The binder covered a surface made largely of loops on a lipocalin from Flavobacteriaceae. Two tyrosines, a phenylalanine and a leucine lay there among acidic and basic side chains, with a short stretch of helix and a few strand residues completing the site.

Target sequence: MIKKLVFIPLACILLFSFKSSNDVSSERILKDFWLLNKVSYVEPDMYERITLFNDVTNFCFEQSLWRFSPSNNTGSYAINDLYCSYGKRDISFDVSKSSKKNGLYDVILKHQNENGETDKFKIKITEITDKSMQWNYTTWVNKKPYTIKMSFLKK

The starting design, a helical minibinder of 91 residues: MSEKVRRGLESALEVLREAHAEAPPGERKEVLTIAAKSIIEKLAAEGYTREEIPALVREFEDVRDNSPSAVDQTVGRHLALAAKRFLADNQ

Backbone model:
């Protein structure tokens, strides 16, 4: 009788490794520095000026530098447009996998307002690679929806 | 693309290429920002319409996104932003 069952454990270990890594990896997708390269409307030929994140207008965000630290879910963005209120803003964030079949992420972006209250903004990550990502953010102004597309490049 | 829009595109690109080349070290962003605003305002004053300026936005964004020249990519970005701001302010 041959005892051939001794060599099975290696394959099982490899299979379980892949499953665990994916779940942890999705929570840490926002990390390091990103340049916000483009800010546009999803709808073409729309040019309205709207305030984003209770801060400055959409035009101010182009070429802003963003930093994310997934270890404590904190970060910042820095406004550097000539015509805008210059400087760094501290943020925090939560990332979760979307339940949609595209496997995309939801982000809750948070910062404190002047009253010490936490403002929260729901964003969808619609694309992410090792070099680029895209956010879609919808806000309502006077009962009209505005969907902003934010296209980042990894620094 | 109309011939008027083509001439506006070429004129704006030439102005900002020159501004890019002549900008002092560390001042390029400010120089290009001001130059882009100025050329868009001049095109509007020369009779580029509220329909023609959106067409220029699309051309500037194409240059920003698709030009093989890093200078033109930068110039196109500044022009696109200035033109979009102009449209937002004059709707």
């Amino acid at each position: 009788m041959i005892k051939k069952l001794v060599f099975i454990p290696l394959a099982c270990i490899l299979l379980f490794s892949f499953k665990s890594s994916n779940d942890v990896s999705s929570e840490r997708i926002l990390k390091d520095f990103w340049l916000l390269n483009k800010v546009s409307y999803v709808e073409p030929d729309m040019y309205e000026r709207i305030t984003l994140f209770n801060d400055v207008t959409n035009f101010c965000f182009e070429q802003s530098l963003w930093r994310f630290s997934p270890s404590n879910n904190t970060g910042s963005y820095a406004i550097n447009d000539l015509y805008c209120s210059y400087g760094k803003r501290d943020i925090s964030f939560d990332v979760s996998k979307s339940s949609k079949k595209n496997g995309l992420y939801d982000v809750i972006l948070k910062h404190q307002n002047e009253n010490g209250e936490t403002d929260k903004f729901k964003i969808k990550i619609t694309e992410i690679t090792d070099k680029s990502m895209q956010w879609n953010y919808t806000t309502w102004v006077n009962k009209k929806p505005y969907t902003i597309k934010m296209s980042f490049l990894k620094k | 693309m109309s011939e008027k829009v083509r001439r506006g595109l070429e004129s704006a690109l030439e102005v900002l290429r020159e501004a890019h080349a002549e900008a002092p070290p560390g001042e390029r962003k400010e120089v290009l920002t001001i130059a882009a605003k100025s050329i868009i305002e001049k095109l509007a004053a020369e009779g580029y319409t509220r329909e023609e300026i959106p067409a220029l936005v699309r051309e500037f964004e194409d240059v920003r996104d698709n030009s093989p020249s890093a200078v033109d990519q930068t110039v196109g970005r500044h022009l696109a932003l200035a033109a979009k701001r102009f449209l937002a302010d004059n709707q």

All structures and binding effects described here were computed, not measured. Each round made one edit to the working design, the best binder so far, and only predicted improvements were carried forward.

## Round 1: Arg85 to Asn

Arg85, on binder helix 4, lay against the target's Phe59 and formed a salt bridge with its Asp81, close to the like charge of its Arg49. The edit to Asn was flagged as probably binding far more loosely than the working design. Asn85 hydrogen-bonded to Arg49 but lost both original partners, and nearby packing shifted. Relief from charge repulsion apparently could not repay those losses.

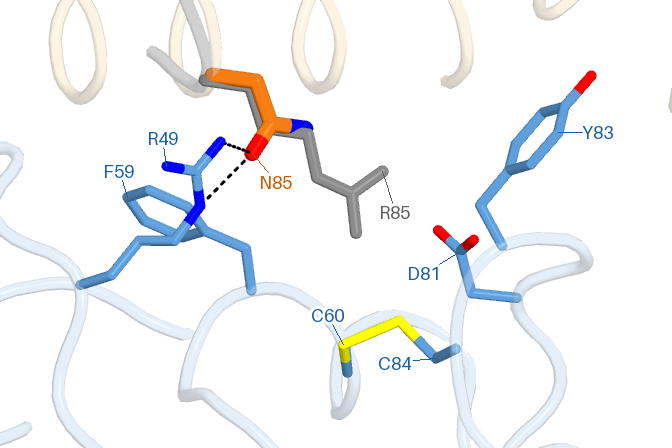
Arg85 to Asn, with the old side chain in gray, the new one in orange and target residues, including Arg49, Phe59 and Asp81, in blue. Throughout, dashed lines are the polar contacts of just the one model drawn; some don't hold up in repeat predictions, and the text doesn't count them.

## Round 2: Arg85 to Lys

Lys next replaced the arginine that spanned target Phe59 and Asp81. This binder was predicted to hold the target more loosely. Lys85 kept both contacts, but others rearranged: binder Leu81 left Phe59, and the salt bridge to target Lys38 passed from binder Asp65 to Glu61. Arginine's broad, flat guanidinium group may offer a fit that charge alone cannot.

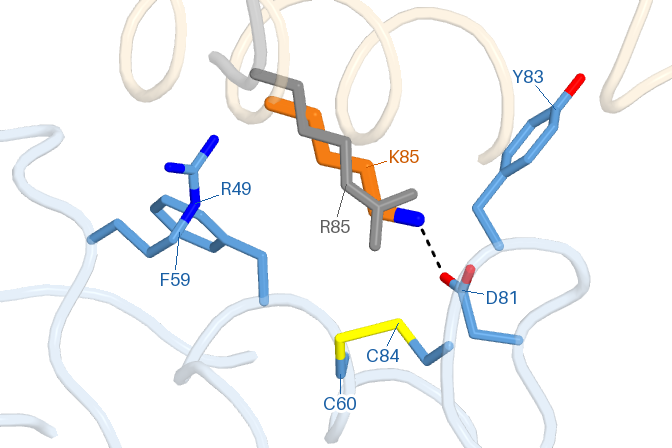
Arg85 to Lys, shown with target Arg49, Phe59 and Asp81.

## Round 3: Lys84 to Thr

Lys84, on binder helix 4, rested against target Tyr47 and paired with target Glu62. With Thr in its place, affinity was expected to fall steeply. Thr84 touched the target's Tyr47 and Phe59, but the salt bridge was gone, and binder Pro54 lost contact with Tyr47. Lysine probably suited the site by offering both a hydrocarbon stem to the ring and a charged tip to the acid.

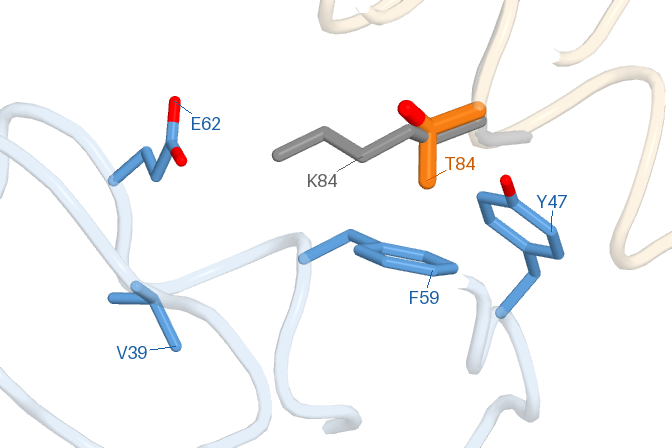
Lys84 to Thr among target Val39, Tyr47, Phe59 and Glu62.

## Round 4: Asp89 to Met

Asp89, near the end of binder helix 4, formed a salt bridge with target Arg49. According to the prediction, Met made the binder far worse at holding the target. The variant could not be placed reliably, so its contacts were unknown. The acid may have mattered both as a partner for Arg49 and as a counterweight to binder Arg85 nearby.

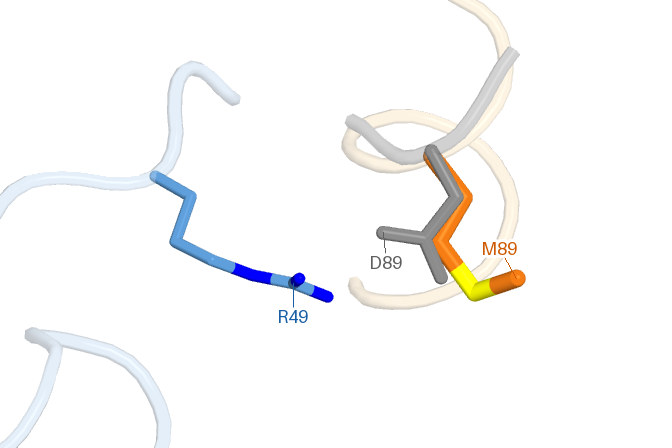
Asp89 to Met beside target Arg49.

## Round 5: Lys29 to Glu

Lys29, on binder helix 2, donated a hydrogen bond to the backbone of target Asn80. The computed affinity with Glu roughly equalled that of the working design, and Lys stayed. Glu29 made no lasting contact with the target, which suggested that the original hydrogen bond was worth little.

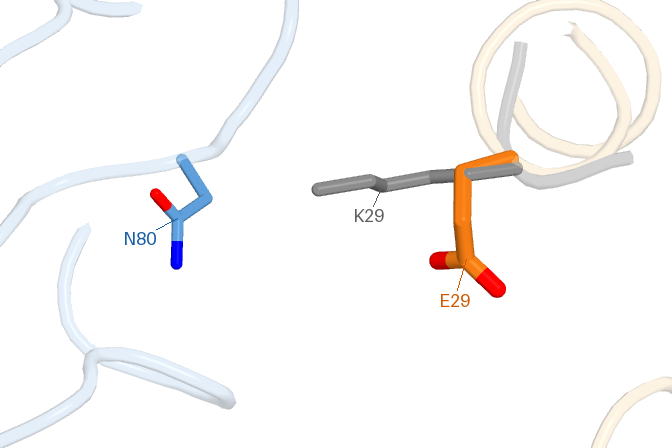
Lys29 to Glu near target Asn80.

## Round 6: Leu87 to Tyr

Leu87, on binder helix 4, leaned on target Tyr47. The edit to Tyr was marked as likely to loosen binding. Tyr87 still met the ring, but binder Val57 replaced Pro54 against it, and binder Lys84 gained contact with target Phe59. The larger, stiffer side chain may have disturbed the fit around Tyr47.

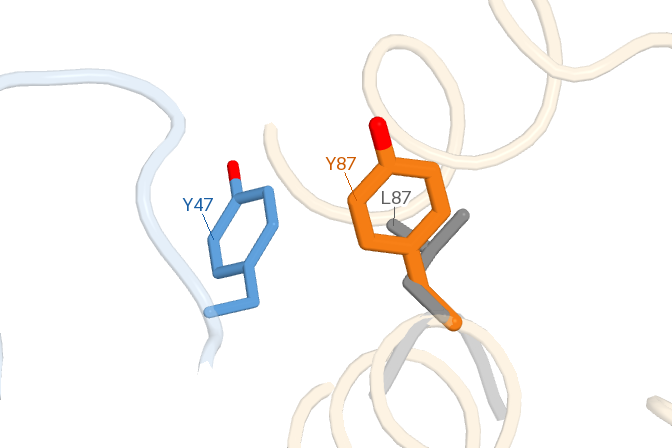
Leu87 to Tyr with target Tyr47.

## Round 7: Thr33 to Met

Thr33, on binder helix 2, sat against target Leu82 and Tyr83. With Met here, modelled binding was looser. Met33 kept both neighbours and also reached target Asp81, so the contacts alone did not explain the decline. One possible cost was ordering a long, flexible side chain where a compact one had sufficed.

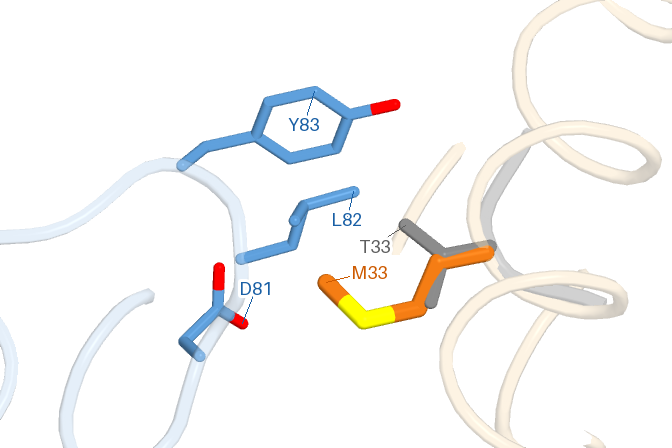
Thr33 to Met alongside target Asp81, Leu82 and Tyr83.

## Round 8: Glu30 to Arg

Glu30, on binder helix 2, lay against target Leu82. Once the binder carried Arg there, its affinity was predicted to rise, and the edit entered the working design. Arg30 touched the same leucine and formed no new salt bridge, leaving the gain without a clear structural cause. A positive charge may have been more welcome near the target loop bearing Asp81.

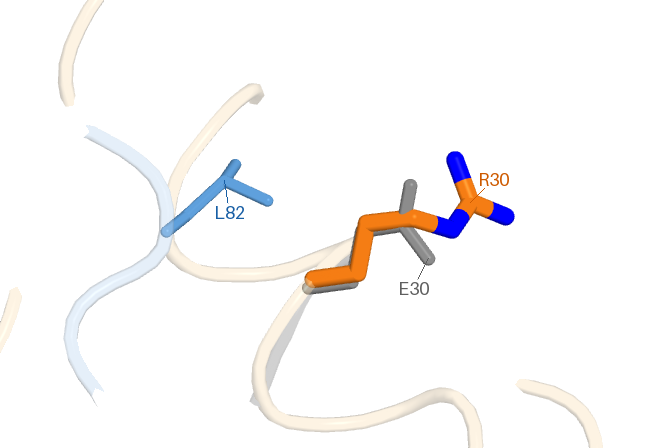
Glu30 to Arg beside target Leu82.

## Round 9: Leu81 to Gln

Leu81, on binder helix 4, made a nonpolar contact with target Phe59. In the prediction, Gln left the binder less able to hold the target. Gln81 only grazed target Glu62, although binder Arg85 gained a hydrogen bond to the Phe59 backbone. A polar amide was probably a poor substitute for hydrocarbon against the ring.

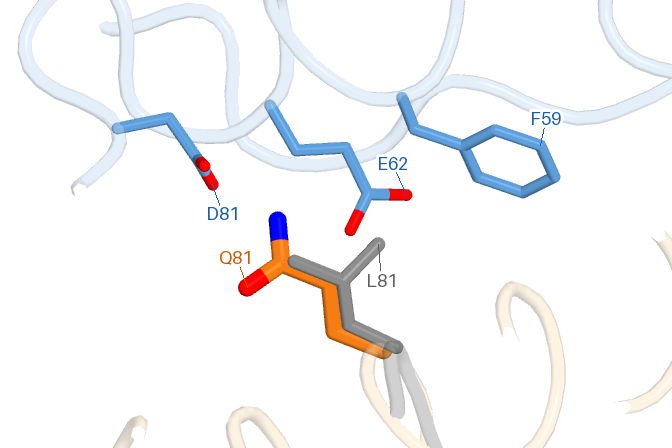
Leu81 to Gln with target Phe59, Glu62 and Asp81.

## Round 10: Lys29 to Tyr

In the working design, binder Lys29 now only brushed target Asn80. The affinity predicted with Tyr trailed that of the working design. Tyr29 pressed against target Asp81 and hydrogen-bonded to it. Those added contacts may have come at a price, since the same aspartate was the salt-bridge partner of binder Arg85.

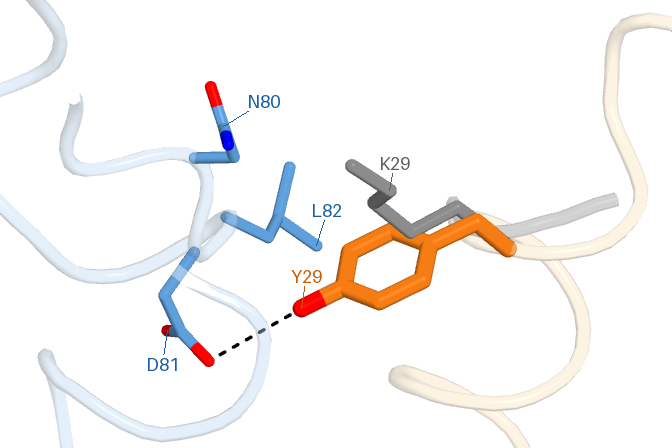
Lys29 to Tyr near target Asn80, Asp81 and Leu82.

## Round 11: Lys84 to Tyr

Tyr replaced the binder lysine that linked target Tyr47 and Glu62. The calculation flagged this variant as probably much looser than the working design. It gave no trustworthy bound arrangement from which to read contacts. Like Thr, however, Tyr lacked a positive charge for Glu62, a plausible shared cause.

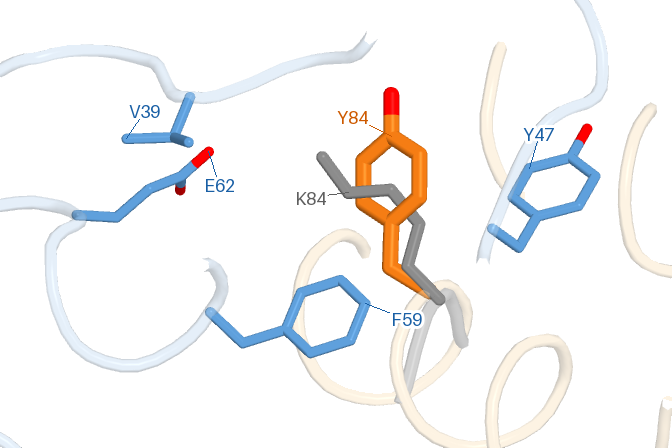
Lys84 to Tyr among target Val39, Tyr47, Phe59 and Glu62.

## Round 12: Lys29 to Leu

Binder Lys29, with its glancing contact to target Asn80, was changed to Leu. This binder was predicted to hold the target about as well as the working design, and the edit was not kept. Leu29 touched Asn80 just as lightly. The position seemed indifferent to charge, provided its side chain stayed clear of target Asp81.

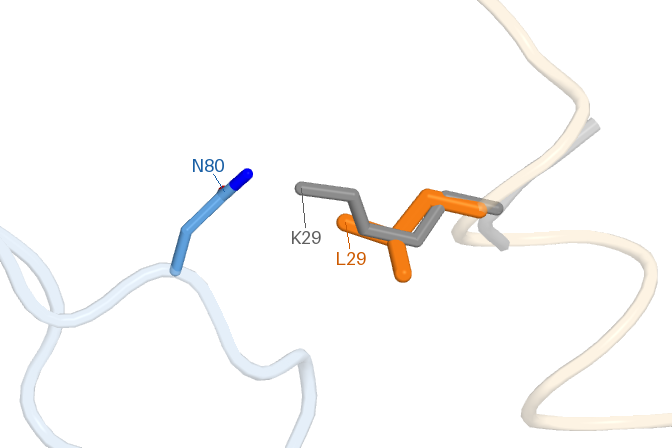
Lys29 to Leu beside target Asn80.

## Round 13: Arg85 to Pro

Pro took the place of binder Arg85, the partner of target Phe59 and Asp81. With this edit, affinity was expected to drop sharply. How the variant would sit on the target remained uncertain. Proline could supply neither arginine's reach nor its charge and, lacking a backbone NH, may also have distorted helix 4.

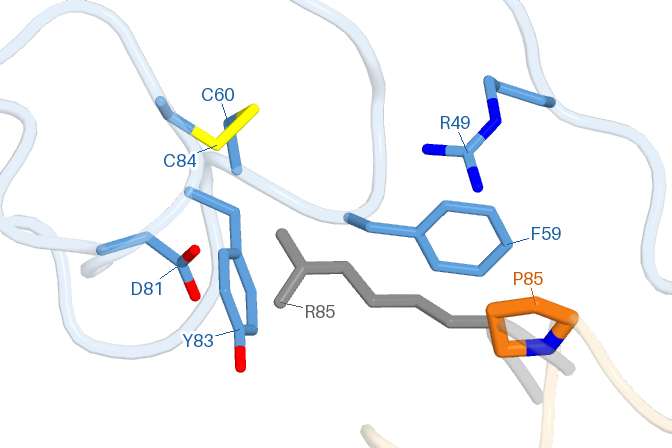
Arg85 to Pro, with the variant laid onto the earlier design's pose near target Arg49, Phe59 and Asp81.

## Round 14: Leu87 to His

Binder Leu87, resting on target Tyr47, was changed to His. According to the model, the edit greatly weakened the binder's hold. His87 stayed against Tyr47, binder Val57 joined it, and binder Lys84 reached target Phe59, so no lost contact explained the result. Taken with the Tyr variant, it suggested a preference for an aliphatic side chain over a ring bearing polar atoms.

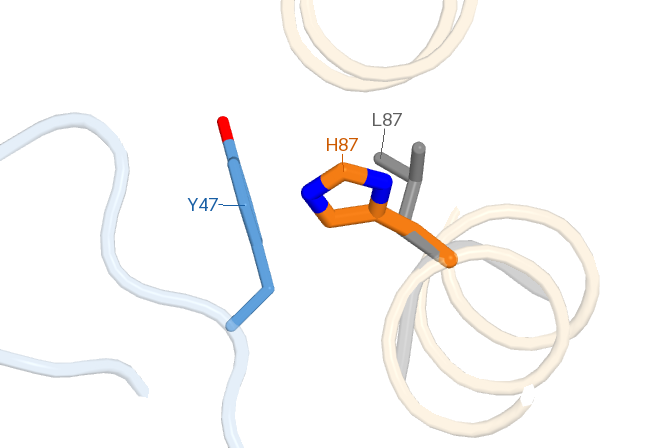
Leu87 to His with target Tyr47.

## Round 15: Leu81 to Lys

Lys replaced binder Leu81, which lay against target Phe59. The computed affinity fell far short of the working design's. Lys81 left the ring and formed a salt bridge with target Asp81. As with Gln, losing the nonpolar contact was the likely cost, and pairing with an acid already served by binder Arg85 apparently offered little in return.

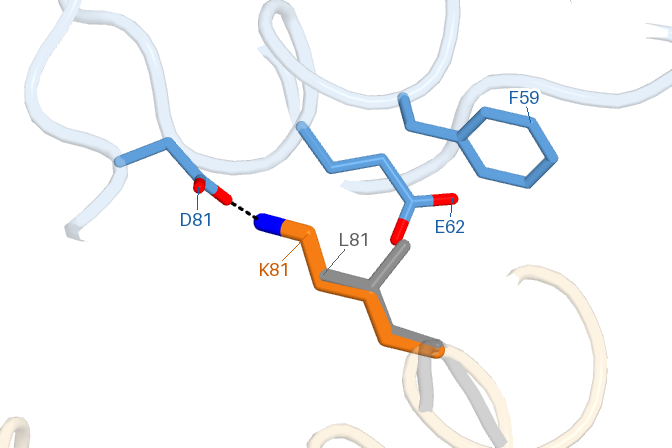
Leu81 to Lys among target Phe59, Glu62 and Asp81.

## Round 16: Pro54 to Val

Pro54, on binder helix 3, touched target Tyr47. The edit to Val was marked as likely to tighten binding, and it joined Arg30 in the working design. Val54 had the same single partner, so the reason was not evident from the contacts. Its compact, branched side chain may have fitted the ring more closely.

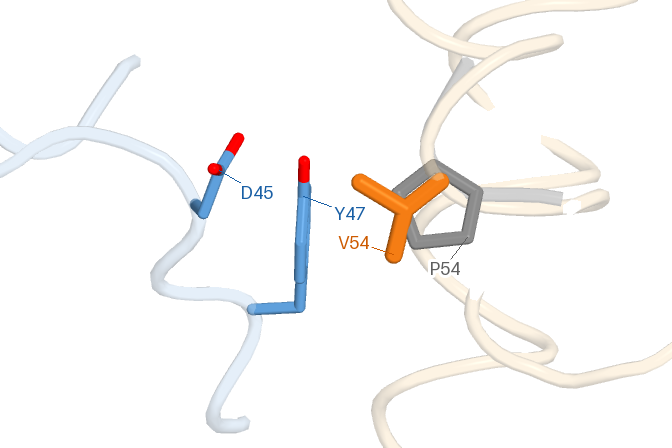
Pro54 to Val near target Asp45 and Tyr47.

## Round 17: Val54 to Leu

The binder's new Val54, seated on target Tyr47, was lengthened to Leu. The resulting binder was predicted to bind more loosely than the working design. Leu54 lay against target Asp45 instead of the tyrosine. The extra carbon seemed to carry its nonpolar tip away from the ring and toward a less suitable, charged neighbour.

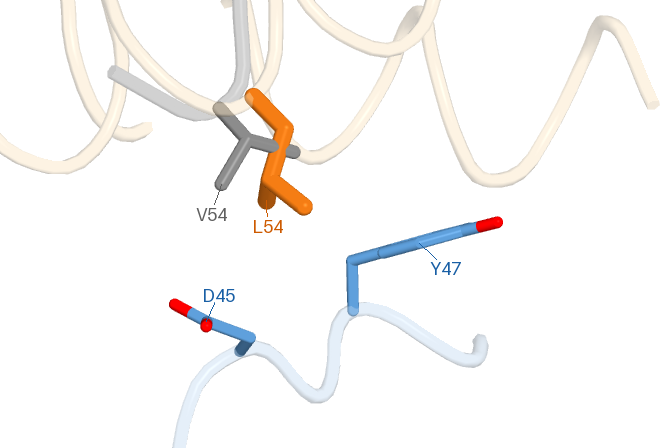
Val54 to Leu with target Asp45 and Tyr47.

## Round 18: Ile34 to Trp

Ile34, on binder helix 2, nestled against target Leu82. With Trp installed, affinity was expected to fall a long way. Trp34 lost that contact and only skimmed target Tyr83, while binder Lys29 came to touch Leu82. The indole was probably too bulky for the space that isoleucine had filled.

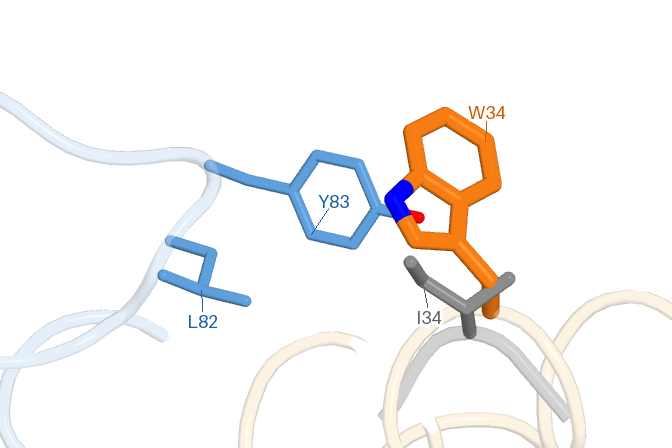
Ile34 to Trp beside target Leu82 and Tyr83.

## The design and its target

The best design carried two edits, Glu30 to Arg and Pro54 to Val. It was predicted to bind far better than the starting design, and its interface was modelled with confidence.

Final sequence: MSEKVRRGLESALEVLREAHAEAPPGERKRVLTIAAKSIIEKLAAEGYTREEIVALVREFEDVRDNSPSAVDQTVGRHLALAAKRFLADNQ

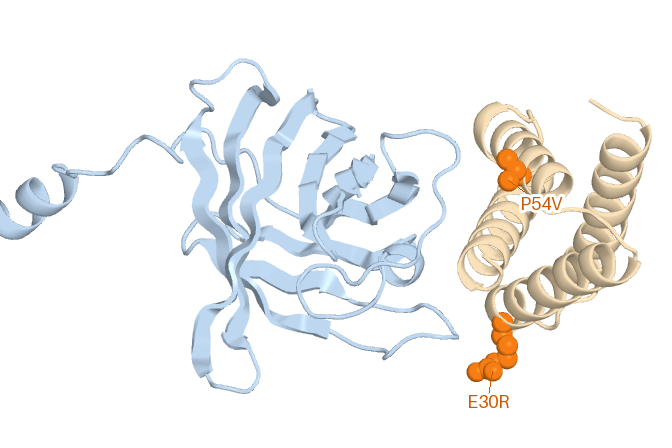
The whole final complex, with the target in pale blue, the binder in pale orange and the changed side chains, Arg30 and Val54, as orange spheres.

The predictions favored a binder that covered the target's nonpolar side chains while pairing with the charges around them. Helix 4 carried much of this interface. It did best with aliphatic Leu81 and Leu87 against target Phe59 and Tyr47, long basic Lys84 and Arg85 reaching target Glu62 and Asp81, and acidic Asp89 facing target Arg49. On helix 3, compact Val54 was preferred against target Tyr47. On helix 2, small Thr33, aliphatic Ile34 and basic Arg30 were favored around target Leu82, while position 29 accepted Lys, Glu or Leu. The salt bridges from binder Arg58 and Asp65 to target Asp45 and Lys38 remained in the final design but were never tested directly.

The predictions argued against removing those three helix 4 charges or exchanging Arg85 even for Lys. They also disfavored polar residues at binder position 81, Tyr or His at 87, and the larger Tyr, Met, Trp and Leu at 29, 33, 34 and 54, respectively. Preserving the fit around the target's Tyr47, Phe59 and Leu82 appeared to count for more than adding a hydrogen bond or salt bridge.